# Editing a minibinder against a bacterial phosphatase domain

The target was a bacterial protein containing a phosphotyrosine protein phosphatase I domain: MTQPQQPPAFVTEPPRAVLFLGVHNSARSQMAEGLARALAPSDTRLWSAGTQPGKVHPLAIEVMREAGVDISSQRSKALEVVPWRDADTVVTLCGEAEETCPQLATAVRRIHWPLPNPAAAPEAEAGATFREVRDEIRWRVSSLWPRGD

The starting design was a 92-residue minibinder: SENLSLEELMRLFLEEFREYLKNPGVKPEVLEALEKIMREFNGNPKEELDRLLEAYRKSKEFARYYEIAAFRFRRRHRRFREFYFRFVYFRQ

Co-folded model of the target and the binder:
């Protein structure tokens, strides 16, 4: 039997307030916010933030537009400027080796999605890498709000 | 191609990762580290993954490219993904 490091707590109680947290809030967490806004129930509260904010990566905007999601108005921002204490779920999107993944000492549910930093890809591979990371995030985000049947 | 043995999948991954590391901007010591690992490959995928993970732990530059290449390869090759998952979790 094989399984991820943590159980899928969101299968039993869909989250209503989600923070996507990274280091720079430039690519993975921005794409996750955009995909969550497209997929979650309309009353879901959603944010993204970083511990060392930078700028939204142009390739993140481009590959999200290809998927029909416009994130061009989203901003990279520090954790302090979002109401992260309102979140019932915090999702971290960090690679295992290159980044110190932020941790919040809270009672809220924490989920970690170890994903490569697509901005670290060589130039010739960047577009493909951003699309593959986007598609993985879409799959994981959709699992937070499974369709009832 | 989806019927490849784990040894064949490991060789395929190593070749794809080597080509990935030939891109401009990749420091030559990263490619050299992988080429050493490839020369030491004795056909045992578990031992080869151990060598890759050792290089991963020793070098942030190697780890950066490894994470991308391994992620992309595992998405395309289910048997390799299952092998990797069992190896990591079985050792725990």
């Amino acid at each position: 039997m094989t399984q991820p490091q943590q159980p899928p707590a969101f299968v039993t109680e869909p989250p209503r307030a989600v923070l996507f947290l990274g280091v720079h809030n430039s690519a993975r967490s921005q794409m996750a916010e955009g995909l969550a806004r497209a997929l979650a129930p309309s009353d879901t509260r959603l944010w993204s933030a970083g511990t060392q904010p930078g700028k939204v990566h142009p390739l993140a905007i481009e590959v999200m537009r290809e998927a029909g999601v416009d994130i061009s108005s989203q901003r990279s921002k520090a954790l302090e400027v979002v109401p992260w204490r309102d979140a019932d779920t915090v999702v971290t999107l960090c690679g295992e080796a290159e980044e110190t993944c932020p941790q919040l000492a809270t009672a809220v549910r924490r989920i970690h999605w170890p994903l490569p930093n697509p901005a670290a890809a060589p130039e010739a591979e960047a577009g493909a890498t951003f699309r593959e990371v986007r598609d993985e995030i879409r799959w994981r985000v959709s699992s937070l709000w499974p369709r009832g049947d | 191609s989806e019927n490849l043995s784990l040894e064949e999948l490991m060789r395929l991954f190593l070749e794809e990762f080597r080509e990935y590391l030939k891109n401009p901007g990749v420091k030559p010591e990263v490619l050299e580290a992988l080429e050493k690992i490839m020369r030491e490959f004795n056909g045992n995928p578990k031992e080869e993954l151990d060598r890759l993970l050792e290089a991963y732990r020793k070098s942030k530059e190697f780890a950066r490219y490894y994470e991308i290449a391994a992620f992309r390869f595992r998405r395309r090759h289910r048997r390799f993904r299952e092998f990797y998952f069992r190896f990591v979790y079985f050792r725990q």

The site combined loops and helices. One target loop ran from Gly95 through Glu96 and Ala97 to Glu98, while another offered the nonpolar Leu115, Pro116, Ala120, Ala121 and Pro122. Beside them, a helical stretch carried the acidic Glu125, Glu132 and Glu136, followed by Trp139 and Arg140. The binder faced this surface mainly with its fourth helix.

Each step edited the running best, initially the starting design. All structures and binding outcomes here were computed, with no measurements behind them.

## Step 1: Phe71His

Swapping in Phe71His made the binder far weaker in prediction. On the fourth helix, Phe71 had rested against the target's Pro116, Glu132, Val133 and Glu136. The variant could not be placed reliably, but a smaller, more polar ring probably suited that patch poorly.

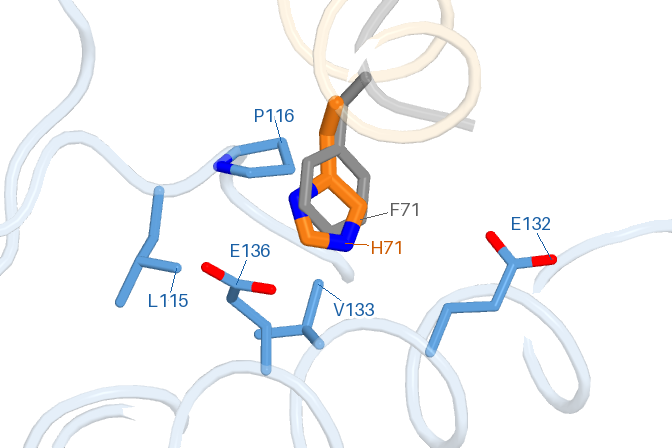
Phe71His by target Pro116 and Val133, with the old side chain gray, the new one orange and target residues blue. Here and below, any dashes link polar atoms that lie close in one sampled model; some don't hold up in repeat predictions, and the text doesn't count them.

## Step 2: Lys60Ile and Ile68Tyr

Built from the running best, the Lys60Ile and Ile68Tyr variant was predicted to be the weaker binder. Both edits lay on the fourth helix, where Lys60 had no lasting target contact and Ile68 met the target's Ala120 and Ala121. Tyrosine may have been too bulky, though no dependable pose emerged and neither edit was tested alone.

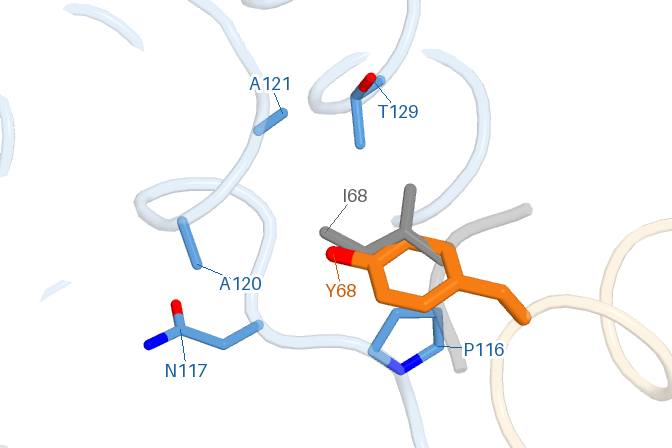
Ile68Tyr near target Pro116, Ala120 and Ala121.

## Step 3: Glu67Tyr and Ile68Phe

Assessed together, Glu67Tyr and Ile68Phe fell far short of the running best in modelled binding. The binder's Glu67 had hydrogen-bonded to the backbone of target Glu96 and Ala97. Adjacent aromatic rings could have disrupted those bonds and crowded the helix face, but the variant's placement was too uncertain to tell.

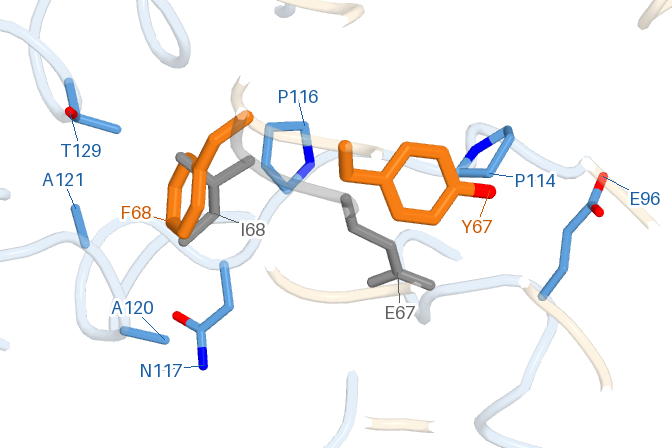
Glu67Tyr and Ile68Phe with target Glu96, Pro116 and Ala121.

## Step 4: Val26Thr and Arg72Glu

The predicted effect of Val26Thr with Arg72Glu on affinity was highly detrimental. Val26, in a binder loop, had only grazed target Pro122, whereas Arg72 on the fourth helix formed salt bridges with target Glu125 and Glu132. No reliable pose was found. Repulsion from those acids seemed the likelier cause, although the pairing left that unproven.

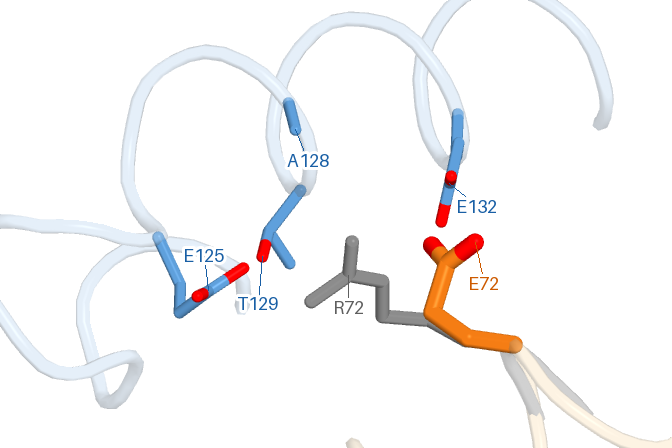
Arg72Glu, laid onto the earlier design's pose, near target Glu125 and Glu132.

## Step 5: Phe71Glu

With Phe71Glu swapped in, the binder ended up much weaker in the calculations and had no convincing placement. The edit presumably sacrificed the ring's packing against target Pro116 and Val133 while bringing negative charge toward target Glu132 and Glu136. The starting design remained the running best.

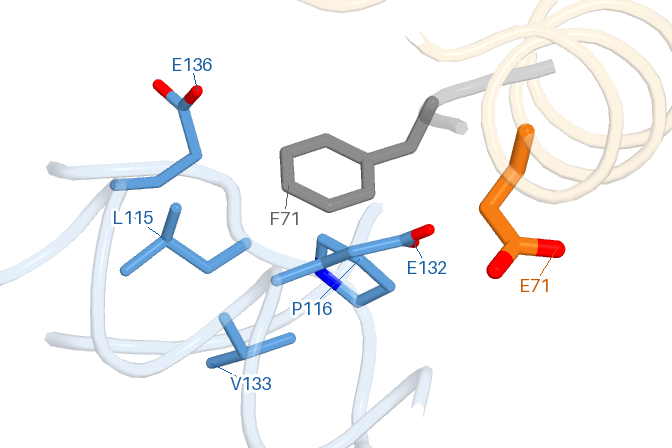
Phe71Glu among target Pro116, Glu132, Val133 and Glu136.

## Step 6: Phe85Glu

The Phe85Glu variant, made from the running best, was the stronger predicted binder. On the fifth helix, Phe85 had leaned on Gln3 and Pro4 near the target's N-terminus. Glutamate instead formed a salt bridge with target Arg140, plausibly a better anchor. The pose shifted, and binder Tyr20 and Arg72 gained hydrogen bonds to target Glu125 and Thr129, respectively. The edit was carried forward.

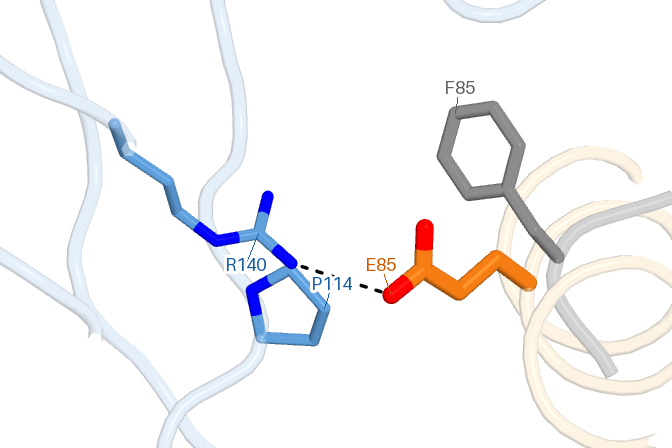
Phe85Glu by target Pro114 and Arg140, with the old binder laid onto the new pose.

## Step 7: Arg51Lys and Phe90Gln

On assessment, Arg51Lys with Phe90Gln performed like the running best in predicted binding. Position 51, on the third helix, had no regular target contact before or after. Position 90, on the fifth, lost only a glancing touch with target Gln6. Neither edit was kept.

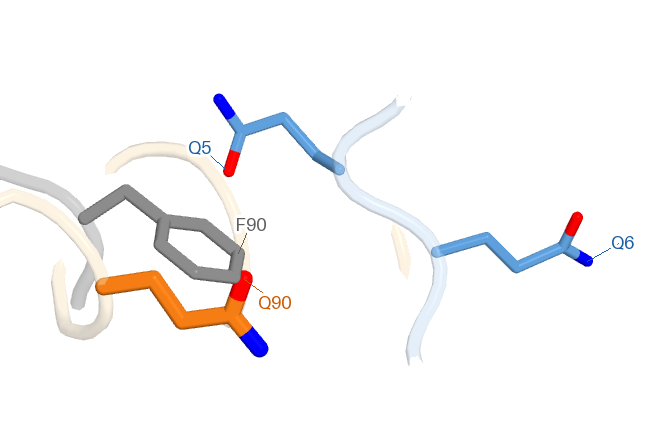
Phe90Gln beside target Gln5 and Gln6.

## Step 8: Arg75Val

The computed effect of Arg75Val on affinity was beneficial. Arg75, on the fourth helix, had formed a salt bridge with target Glu136, which valine hardly reached. That loss alone did not explain the gain, but the shorter side chain may have let the binder settle differently. As the pose moved, binder Glu67 gained a hydrogen bond to the backbone of target Ala97, while some polar contacts elsewhere disappeared. Val75 joined the running best.

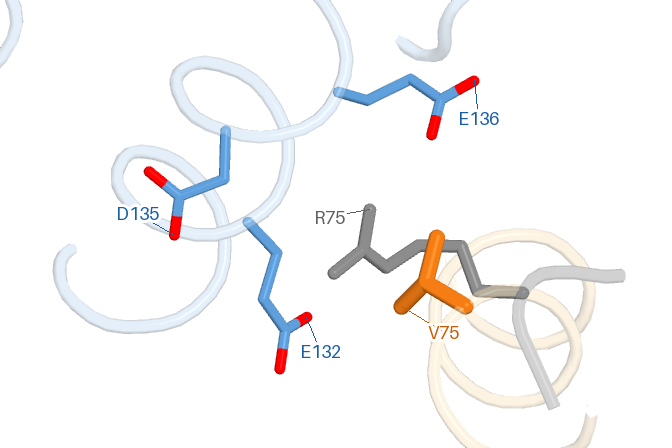
Arg75Val opposite target Glu132, Asp135 and Glu136.

## Step 9: Pro24His and Tyr56Ala

Swapping in Pro24His and Tyr56Ala gave a far stronger predicted binder. On the first helix, Pro24 had just brushed target Pro122; histidine lay against it and hydrogen-bonded to target Glu125. On the third helix, Tyr56 had bonded to the backbone of target Glu96 and Ala97, while alanine scarcely met that loop.

The pose shifted, and binder Arg74 gained a hydrogen bond to the backbone of target Pro114. The histidine's contacts, the removal of a bulky ring, or both could have helped. Both edits were carried forward.

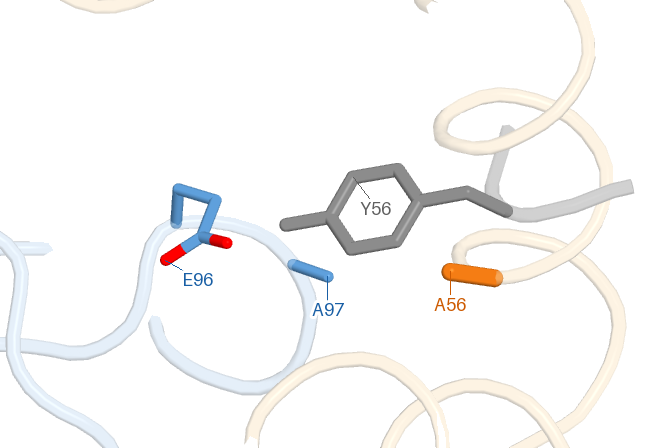
Tyr56Ala next to target Glu96 and Ala97.

## Step 10: Glu67Tyr

The Glu67Tyr variant of this new running best was modelled as the weaker binder. Glu67 had hydrogen-bonded to the backbone of target Glu96, Ala97 and Glu98, despite the nearby negative charges. Tyrosine still touched the loop but lost those bonds, suggesting that a carboxylate's ability to accept them mattered.

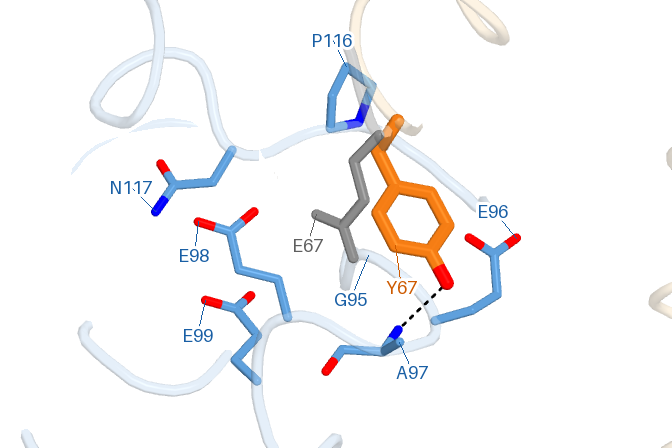
Glu67Tyr along the target loop from Gly95 to Glu99.

## Step 11: Tyr20Phe and Tyr84Ile

Evaluated as a pair, Tyr20Phe and Tyr84Ile roughly matched the running best in computed binding. On the first helix, Phe20 stayed against target Glu125 without tyrosine's hydrogen bond. On the fifth, Ile84 lost the hydrogen bond and most of the contact with target Glu96. A new bond from binder Tyr66 to that glutamate may have compensated. The pair was not retained.

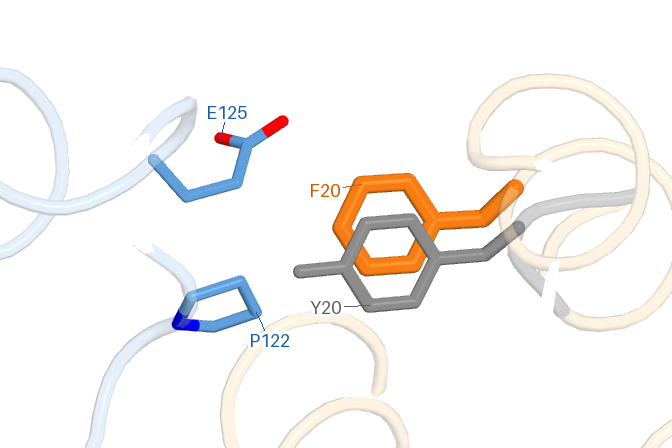
Tyr20Phe with target Pro122 and Glu125.

## Step 12: Glu85Ile

The expected effect of Glu85Ile on affinity was detrimental. Glu85 had rested on target Pro114 and paired with target Arg140, whereas isoleucine only skimmed the arginine. Glutamate had now outranked both phenylalanine and isoleucine here, pointing to the value of its charge.

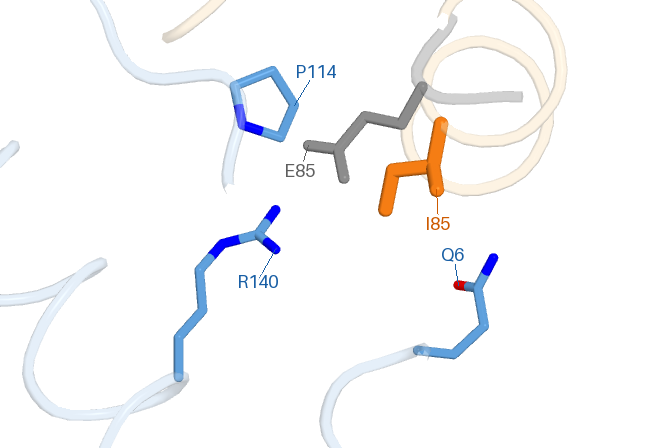
Glu85Ile near target Pro114 and Arg140.

## Step 13: His24Arg and Tyr84Asn

With His24Arg and Tyr84Asn swapped in, predicted binding ended up far weaker. Binder Arg24 formed a salt bridge with target Glu125 but lacked histidine's contact with target Pro122. Binder Asn84 lost tyrosine's hold on target Glu96, and the pose shifted. Either edit could have been responsible.

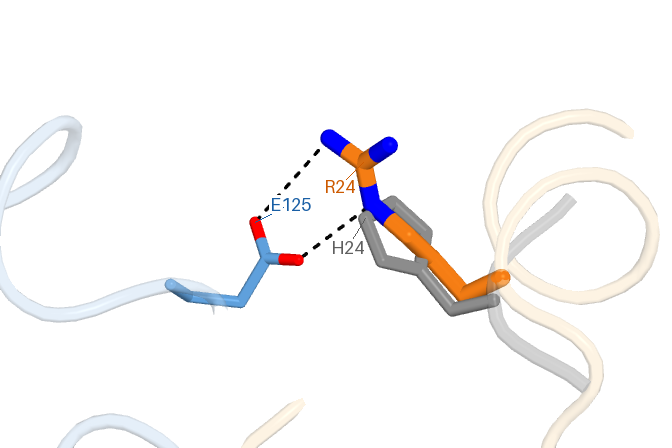
His24Arg by target Glu125, with the old binder laid onto the new pose.

## Step 14: Phe71Ile

Built from the running best, Phe71Ile was much the weaker binder in prediction. Isoleucine kept contact with target Pro116 and Glu136 but lost Leu115, Glu132 and Val133. Taken with the histidine and glutamate variants, this suggested that the patch needed the breadth of a phenyl ring as well as its nonpolar character.

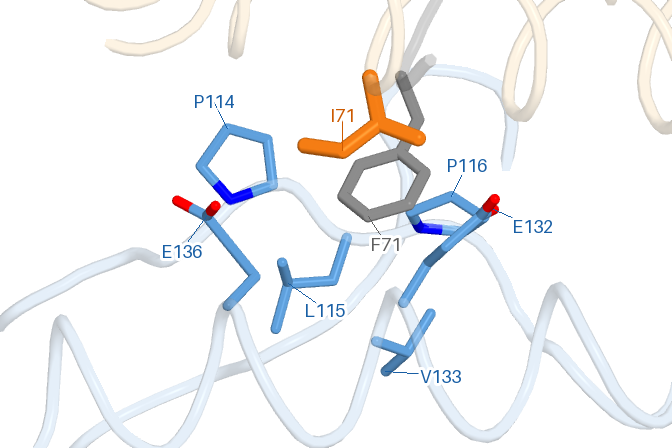
Phe71Ile amid target Leu115, Pro116, Val133 and Glu136.

## Step 15: Ile68Phe

Assessed alone, Ile68Phe underperformed the running best in modelled binding. Isoleucine had touched target Ala121, and phenylalanine also reached target Pro116, Asn117, Ala120 and Thr129. The wider contact did not explain the decline, though crowding would also fit the earlier aromatic variants here.

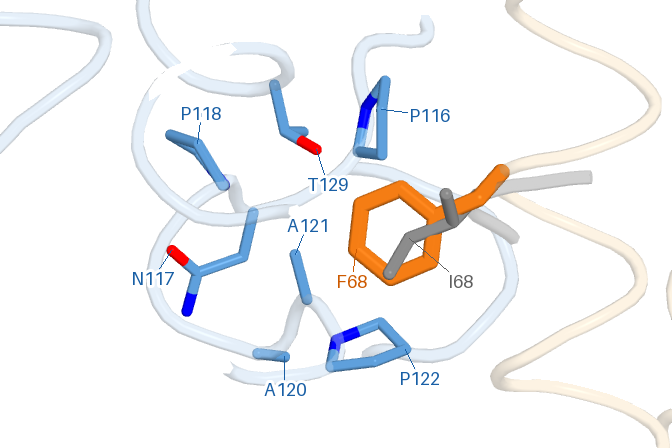
Ile68Phe surrounded by target Pro116, Asn117, Ala121 and Thr129.

## Step 16: Ala63Arg

Essentially no effect on affinity was predicted for Ala63Arg. On the fourth helix, arginine lay against target Ala97, which alanine had hardly reached, while binder Glu67 lost its packing there. The changes may have cancelled out, and the running best stayed as it was.

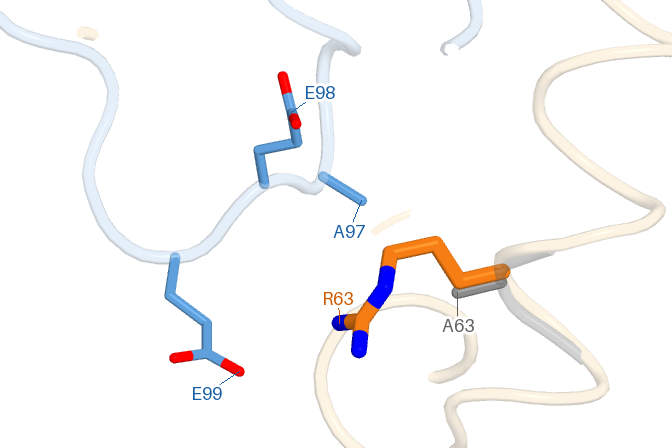
Ala63Arg beside target Ala97, Glu98 and Glu99.

## Step 17: Glu67Lys and Ile68Leu

Swapping in Glu67Lys and Ile68Leu left a weaker predicted binder. Lysine touched target Glu96 but made none of glutamate's backbone hydrogen bonds. Leucine kept the contact with target Ala121 and added Pro116. The missing bonds were a plausible cause, though this pair could not separate the edits.

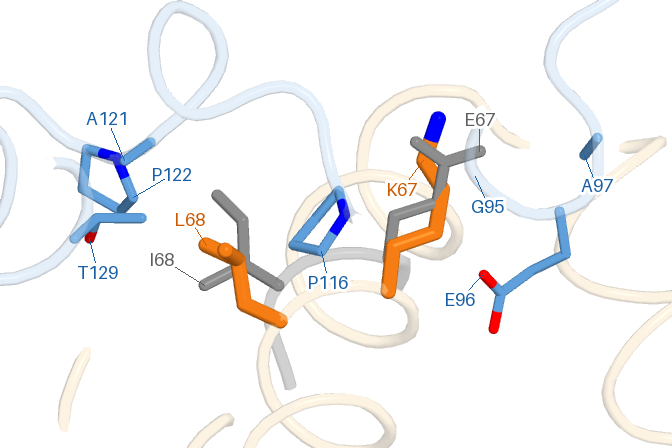
Glu67Lys and Ile68Leu with target Glu96, Pro116 and Ala121.

## Step 18: Glu67Lys

The Glu67Lys variant, built from the running best, was also computed to be the weaker binder, so lysine alone was enough to cause a decline. It formed a salt bridge with target Glu98 but, like tyrosine, lost the hydrogen bonds to the loop's backbone. Those bonds apparently outweighed charge matching.

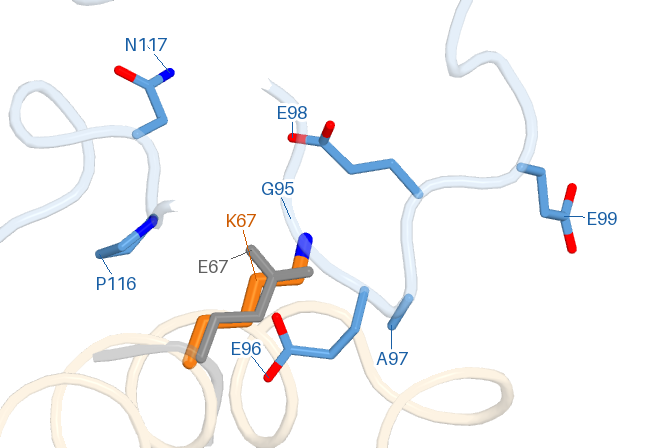
Glu67Lys facing target Glu96, Ala97 and Glu98.

## The best design: Pro24His, Tyr56Ala, Arg75Val and Phe85Glu

The design from step 9 ranked highest, with a confidently modelled interface and far better predicted binding than the start: SENLSLEELMRLFLEEFREYLKNHGVKPEVLEALEKIMREFNGNPKEELDRLLEAARKSKEFARYYEIAAFRFRVRHRRFREFYERFVYFRQ

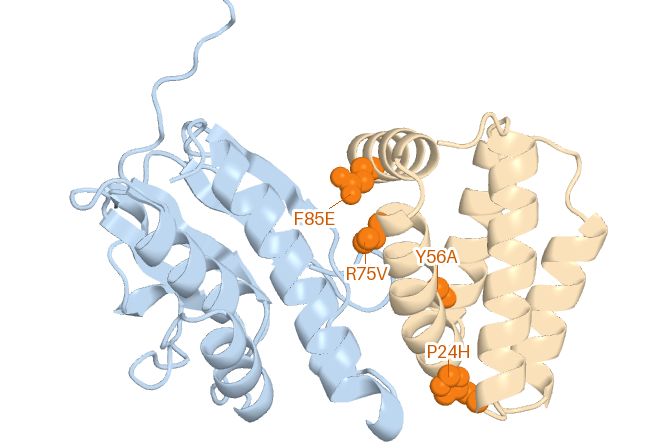
The final complex, with the target pale blue, the binder pale orange and side chains that differ from the start as orange spheres.

## What this target wants from a binder

The predictions favored an interface centered on the binder's fourth helix. Position 71 preferred phenylalanine against target Leu115, Pro116 and Val133, and position 67 preferred glutamate bonded to the backbone of target Glu96 to Glu98. Isoleucine suited position 68. Binder Arg72 paired with target Glu125 and Glu132, although it was never edited alone.

Around that core, the predictions favored glutamate at 85, facing target Arg140, and compact valine over arginine at 75. Histidine at 24, contacting target Pro122 and Glu125, was favored jointly with alanine at 56.

They argued against smaller or polar replacements at 71, aromatic bulk at 68, tyrosine or lysine at 67, nonpolar residues at 85 and probably an acid at 72. Even on this acidic surface, a positive side chain with a salt bridge did not guarantee better predicted binding: shape and backbone hydrogen bonds appeared to matter at least as much.